Designing a nanobody against a bacterial GIY-YIG domain-containing protein

The surface this nanobody covers on its target, a bacterial GIY-YIG domain-containing protein, consists mainly of a helix and a beta strand, with hydrophobic side chains and several charged ones. All structures and binding outcomes here are computed predictions, with no experimental measurement behind them.

Target sequence: MAYSVYILKSKIDGNLYIGQTENISRRLEAHFEGHVKSTKNRRPLTLVHIEHFDSRSEAMRREKEIKRISSKDFKRRLRKRSFG

Starting binder sequence: QVQLVESGGGLVQPGGSLRLSCAASRSISGDLYTGWYRQAPGKERESVASHFSGDRTAYADSVKGRFTISRDNAKNTVYLQMNSLKPEDTAVYYCTTVSRSVNGLSWGQGTQVTVSS

Predicted structure:
Amino acid sequence: MAYSVYILKSKIDGNLYIGQTENISRRLEAHFEGHVKSTKNRRPLTLVHIEHFDSRSEAMRREKEIKRISSKDFKRRLRKRSFG
Amino acid sequence: QVQLVESGGGLVQPGGSLRLSCAASRSISGDLYTGWYRQAPGKERESVASHFSGDRTAYADSVKGRFTISRDNAKNTVYLQMNSLKPEDTAVYYCTTVSRSVNGLSWGQGTQVTVSS
Repeated sequence: MAYSVYILKSKIDGNLYIGQTENISRRLEAHFEGHVKSTKNRRPLTLVHIEHFDSRSEAMRREKEIKRISSKDFKRRLRKRSFG
Repeated sequence: QVQLVESGGGLVQPGGSLRLSCAASRSISGDLYTGWYRQAPGKERESVASHFSGDRTAYADSVKGRFTISRDNAKNTVYLQMNSLKPEDTAVYYCTTVSRSVNGLSWGQGTQVTVSS
């Protein structure tokens, strides 16, 4: 699995950031070090979800699905997963 | 599935030190990301220290220069060395890790760190 869809939560605004990448280690590093413009001023960030895929098209589709979902119910469930 | 067990917390005076451990039930040598997080009462869980591929690391501004994350692959354990502790470091500390093949995040029960005079 070479592609990942991930979700970060901002401590500053409480909102989510949904992204897709072929290098999760480098991408998380960039977010946490303040090198990603869209999240630089939203740090600190917490990783709250990750899924892995074998193809970029699957990851891109999943990213779009998650971004399209605006239900408080779905996003609330993702926030609660960090405690089991 | 990975099980993660955090340990090493306790009560310590300001200026003191603690070393936290996160023992994994499987090898973590190939994992893409390992992180320490903390959660104080009434607050949200926040990232404290991160370990990335290639042994690169990152820290929250509030702990830079005081905390160090490290990994012992032979023991499947991640550590957080905490020096110069302050009352604002009081929290439950959790670890998590990301592999290439397992979806989702696993968290342990955490270990309590209390910094008080």

Numbering runs sequentially along each chain and follows no antibody scheme. CDR1, CDR2 and CDR3 are the binder's variable loops. Each design is made from, and compared with, the best so far, called the parent.

Binder Ser53, in CDR2, hydrogen bonds to target Ser25, while Gly104, in CDR3, forms a backbone-to-backbone hydrogen bond with target Ile50. What is the verdict on Ser53Lys with Gly104Ala?

Result: Unfavourable, with much weaker predicted binding and no reliable placement on the target. A methyl group at 104 may crowd the paired backbones, but the two substitutions cannot be judged separately.

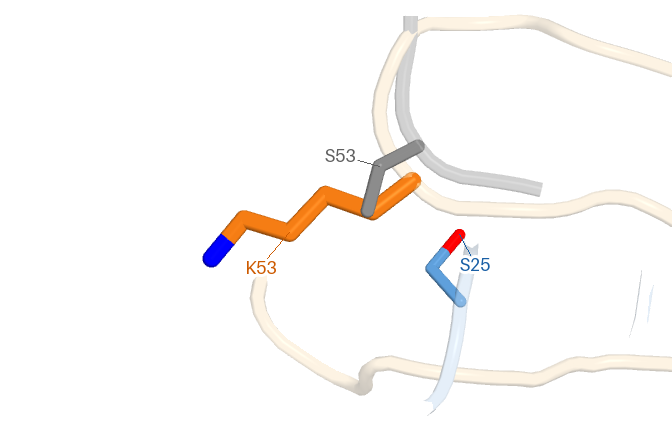
Ser53Lys laid onto the parent's pose near target Ser25, with the old side chain gray, the new one orange and target residues blue. Dashes in these pictures mark polar contacts in a single prediction; the text counts only contacts that most of the models share.

In CDR3, Arg100 only grazes target Met1, Ala2 and His52, and Gly104 pairs with the backbone of target Ile50. Does Arg100Leu with Gly104Ile weaken or strengthen binding?

Result: It greatly weakens predicted binding, and no convincing complex emerges. Since Arg100 makes so little contact, the likelier cause is a branched side chain where glycine lets the chains approach closely.

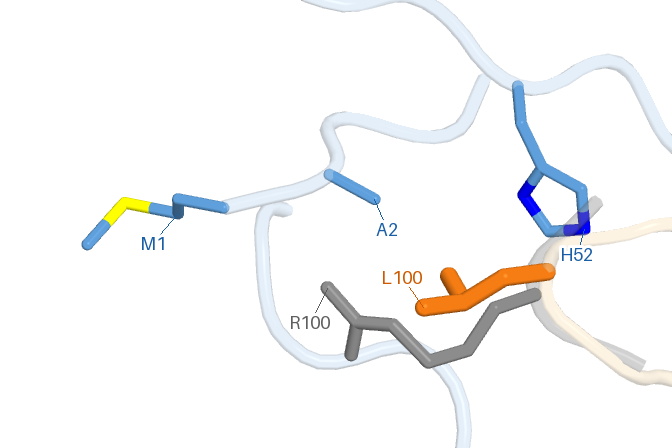
Arg100Leu near target Met1, Ala2 and His52.

Phe52, in CDR2, rests against Leu28, Glu29 and Phe32 on the target helix. What is the expected outcome of Phe52Thr?

Result: Probably much diminished binding, with no trustworthy pose. Small, polar threonine presumably cannot cover the hydrophobic face of the helix as the aromatic ring does.

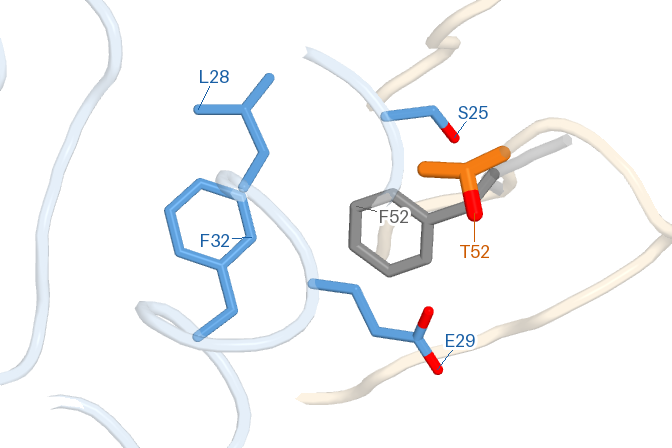
Phe52Thr laid onto the parent's pose, with target Leu28, Glu29 and Phe32.

Asn103, in CDR3, lies against target Glu51 and hydrogen bonds to the backbone of target His52. True or false: with Asn103His, the design is predicted to bind as well as the parent?

Result: False; predicted binding is far weaker, and the binder's position is uncertain. Histidine can also form hydrogen bonds, but its larger ring may not reproduce the geometry of the asparagine amide.

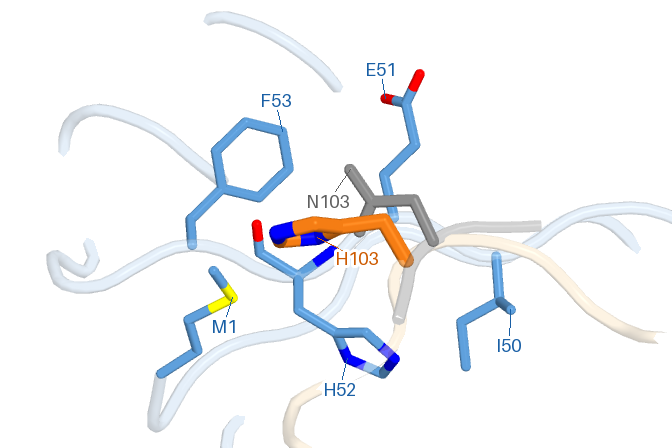
Asn103His laid onto the parent's pose, with target Ile50, Glu51 and His52.

Arg56, in CDR2, forms a salt bridge with target Glu29, though it sits near the similarly charged target Arg26. Binder Gly104 bonds to target Ile50. Would Arg56Pro with Gly104Leu be preferred over the parent?

Result: No, the parent is predicted to bind far better, and this design has no dependable pose. Proline cannot make the salt bridge and leucine may obstruct backbone pairing, so either could be responsible.

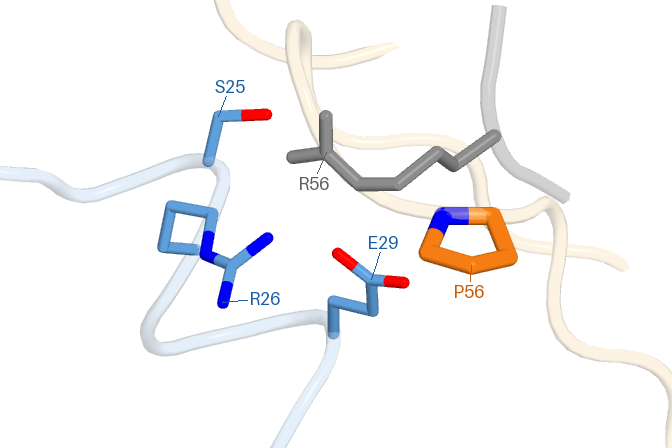
Arg56Pro laid onto the parent's pose, with target Ser25, Arg26 and Glu29.

Binder Arg56 pairs with target Glu29, and binder Asn103 meets target Glu51 and His52. Up, down or flat: how does Arg56Tyr with Asn103Ser affect binding?

Result: Sharply down, in the prediction. The binder sits differently: its Tyr56 has no consistent partner, and its Ser103 touches target Pro44 and hydrogen bonds to the backbone of target Leu45. Losing polar contacts on both helix and strand may explain the move.

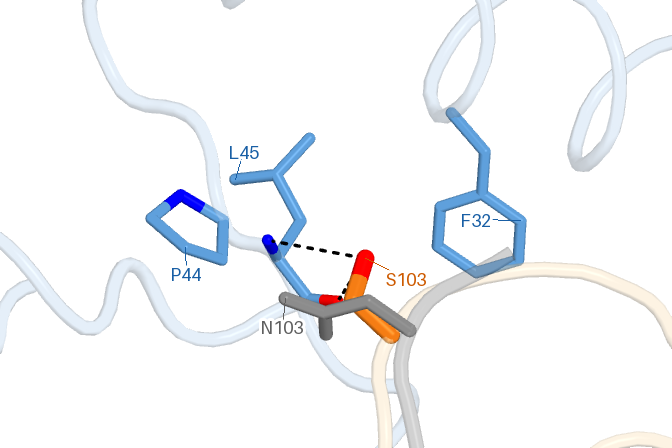
Asn103Ser, with the parent laid onto the new pose, near target Phe32, Pro44 and Leu45.

Leu32, in CDR1, contacts target Ile24 and bonds through its backbone to target Ser25, while binder Arg100 skims target Met1, Ala2 and His52. What is the verdict on Leu32Phe with Arg100Lys?

Result: Unfavourable, with weaker predicted binding. Binder Phe32 keeps leucine's contacts and reaches target His52, which binder Lys100 only brushes. Binder Tyr37 gains a hydrogen bond to the backbone of target Leu47, and binder Leu105 trades target Ile50 for His49. These contacts do not clearly explain the decline.

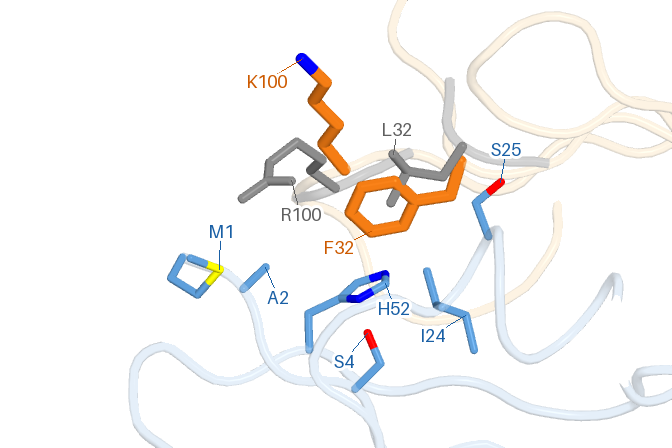
Leu32Phe and Arg100Lys near target Met1, Ile24, Ser25 and His52.

Binder Leu32 sits at target Ile24 and Ser25, and binder Asn103 at target Glu51 and His52. Does Leu32Phe with Asn103Lys weaken or strengthen binding?

Result: It weakens modelled binding greatly. The new ring touches target Ile24, Ile50 and His52, but binder residues 32 and 53 lose hydrogen bonds to target Ser25, and binder Tyr33 leaves target Phe32. Binder Lys103 gives up asparagine's contacts and scarcely reaches target Ile50. The pair seems to loosen the fit on both helix and strand.

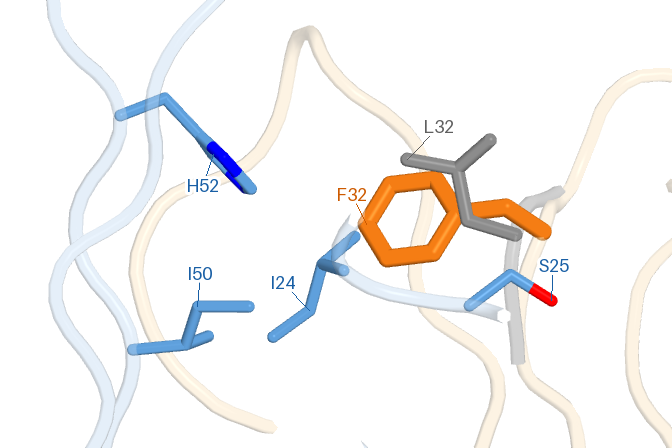
Leu32Phe among target Ile24, Ser25, Ile50 and His52.

Tyr33, in CDR1, nestles against target Leu28, Phe32 and Leu47, and binder Phe52 covers target Leu28, Glu29 and Phe32. What is the expected outcome of Tyr33Phe with Phe52Val?

Result: Probably much diminished binding. The pose changes, putting binder Phe33 against target Ile24 and His52, and binder Val52 against target Ile50 and His52. The earlier threonine result points suspicion at position 52, where valine may be too small despite being hydrophobic.

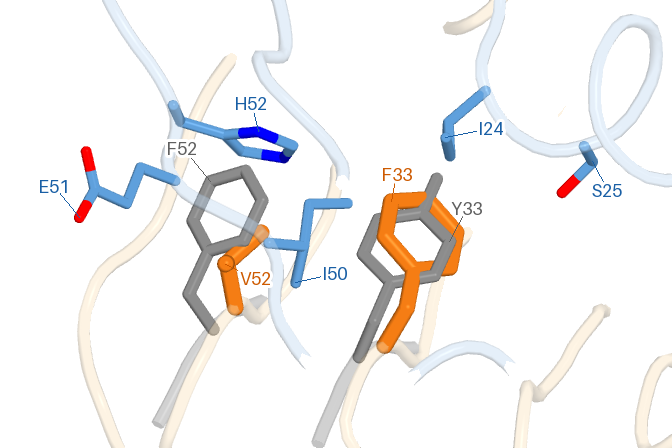
Tyr33Phe and Phe52Val, with the parent laid onto the new pose, near target Ile24, Ile50 and His52.

Binder Asn103 touches target Glu51 and offers its amide to the backbone of target His52. True or false: with Asn103Pro, predicted binding differs from the parent's?

Result: True; it is predicted to bind less well. Proline makes only glancing contact with target His52, and binder Ala58 leaves target Glu33. The missing amide hydrogen bond is a plausible cause.

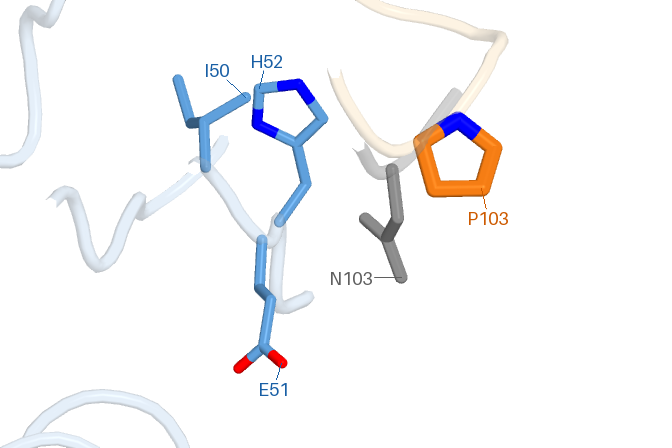
Asn103Pro beside target Ile50, Glu51 and His52.

Binder Tyr33 occupies the hydrophobic patch of target Leu28, Phe32 and Leu47. Would Tyr33Phe alone be preferred over the parent?

Result: No; predicted binding is about the same, and the parent stays. Phenylalanine keeps the same partners, suggesting that the ring does the work and the hydroxyl is dispensable. This also strengthens the case that valine is the trouble in Tyr33Phe with Phe52Val.

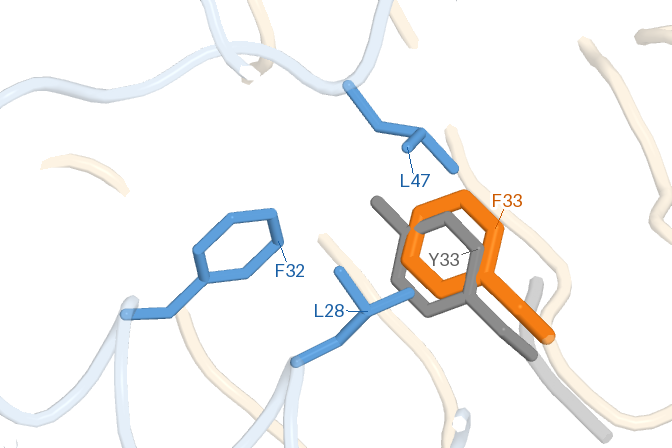
Tyr33Phe against target Leu28, Phe32 and Leu47.

Binder Ser53 hydrogen bonds to target Ser25 through both backbone and side chain, and Ser99, in CDR3, bonds through its backbone to target His52. Up, down or flat: how does Ser53Arg with Ser99Gly affect binding?

Result: Predicted binding goes up, and this design becomes the parent. Both backbone bonds survive, and arginine lies against target Ser25 in place of the hydroxyl bond. Binder Tyr37 gains a bond to target Leu47 and binder Leu105 leaves target Ile50, but both shifts also occur in poorer designs. Arginine's packing or glycine's flexibility may help; neither is tested alone.

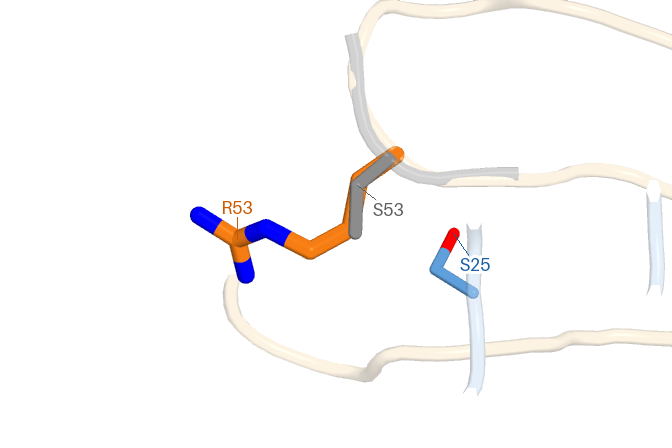
Ser53Arg beside target Ser25.

In CDR3, Val98 presses on target Ile50, and Asn103 engages target Glu51 and His52. What is the verdict on Val98Ala with Asn103Arg?

Result: Unfavourable, with far weaker computed binding and no well-defined complex. Alanine offers less hydrophobic surface, and arginine is probably too long to replace asparagine, so both may undermine the hold on the strand.

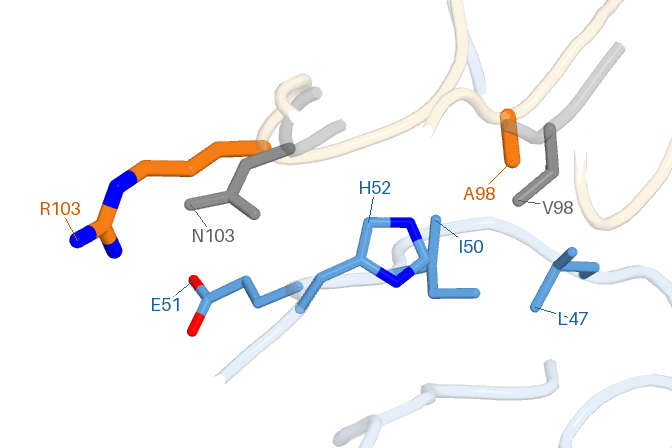
Val98Ala and Asn103Arg near target Leu47, Ile50, Glu51 and His52.

Binder Val98 makes a hydrophobic contact with target Ile50. Does Val98Lys alone weaken or strengthen binding?

Result: It weakens predicted binding severely, and the binder cannot be placed with confidence. Lysine would probably bring a charge into a nonpolar spot with nothing to balance it.

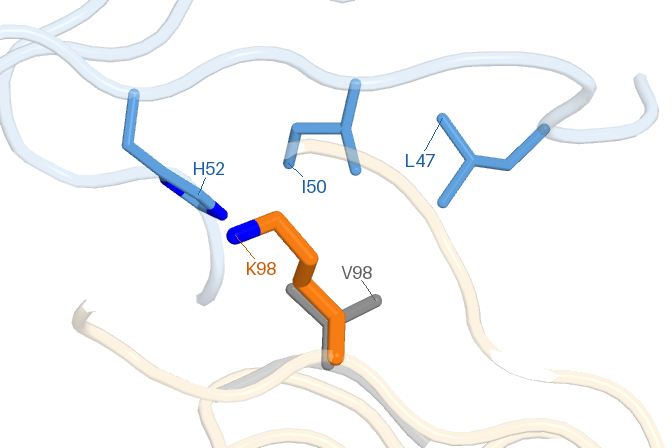
Val98Lys laid onto the parent's pose, with target Leu47, Ile50 and His52.

In the current parent, Arg100 in CDR3 makes only faint contact with target Met1 and His52. What is the expected outcome of Arg100Gly?

Result: Probably improved binding, and this design becomes the parent. Glycine brushes the same target residues, while binder Gly99 loses its backbone bond to target His52, so the contacts do not explain the gain. Perhaps shedding a bulky, little-used side chain lets the loop settle with less strain.

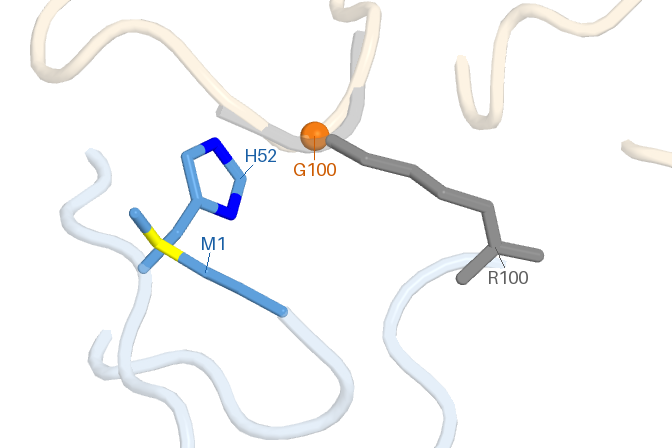
Arg100Gly near target Met1 and His52.

Binder Gly104 still pairs backbone to backbone with target Ile50. True or false: with Gly104Asp, the design is expected to bind at least as well as the parent?

Result: False; it is predicted to bind far less well. Aspartate forms a salt bridge with target Arg81, but the backbone pairing disappears. Binder Asn103 leaves target Glu51 and binder Ser47 leaves target Thr46, although binder Arg45 gains contacts with target Thr46 and Ser82. The additions apparently cannot make up for a disturbed fit along the strand.

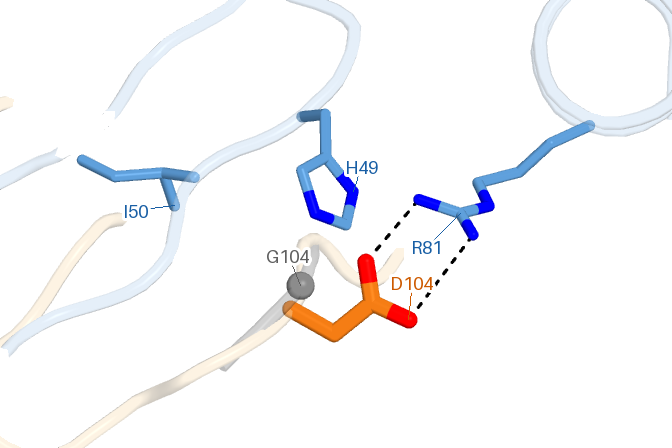
Gly104Asp with target His49, Ile50 and Arg81.

In CDR3, Val102 bonds through its backbone to target His52, and Asn103 contacts target Glu51 and His52. Would Val102Leu with Asn103Ser be preferred over the parent?

Result: No, the parent is predicted to bind far better, and no credible pose is found. Serine may be too short to preserve asparagine's contacts, though leucine could share the blame.

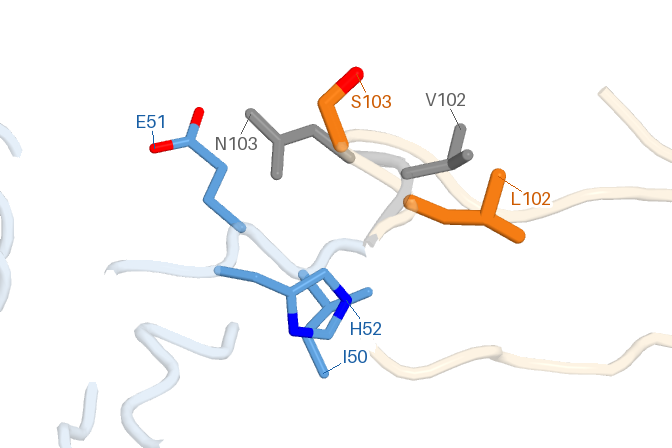
Val102Leu and Asn103Ser laid onto the parent's pose, with target Ile50, Glu51 and His52.

The best design overall carries Ser53Arg, Ser99Gly and Arg100Gly. It is predicted to bind far better than the starting nanobody, and its interface is modelled with confidence.

Final binder sequence: QVQLVESGGGLVQPGGSLRLSCAASRSISGDLYTGWYRQAPGKERESVASHFRGDRTAYADSVKGRFTISRDNAKNTVYLQMNSLKPEDTAVYYCTTVGGSVNGLSWGQGTQVTVSS

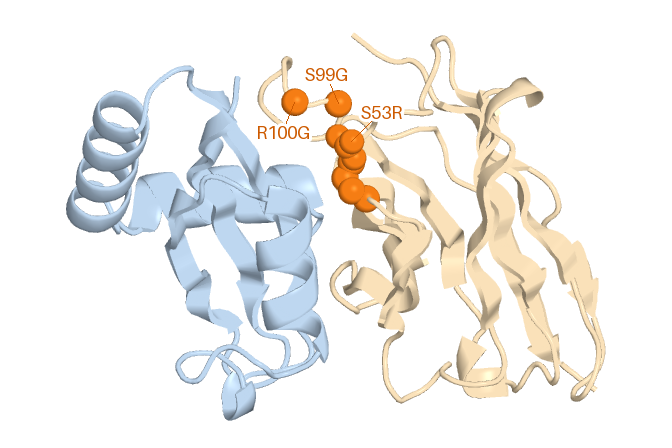
The whole final complex, with the target pale blue, the binder pale orange and the side chains that differ from the start as orange spheres.

On the target helix, the predictions favour aromatic rings at binder positions 33 and 52, covering target Leu28 and Phe32. Tyrosine and phenylalanine serve about equally at 33, whereas designs with smaller residues at 52 fare badly. Binder Leu32 and Arg56, the salt bridge partner of target Glu29, seem worth keeping, although neither is changed alone. The salt bridges from binder Glu44 and Glu46 to target Lys9 and Lys11 persist but are untested.

Along the target strand, the predictions favour a CDR3 with hydrophobic valine at 98, the asparagine amide at 103 and glycine at 104 for backbone pairing. Gains come with glycine at the lightly engaged position 100, and with binder Arg53 and Gly99 together. They argue against a buried charge at 98, replacing Asn103, or adding a side chain at 104, even one that makes a new salt bridge.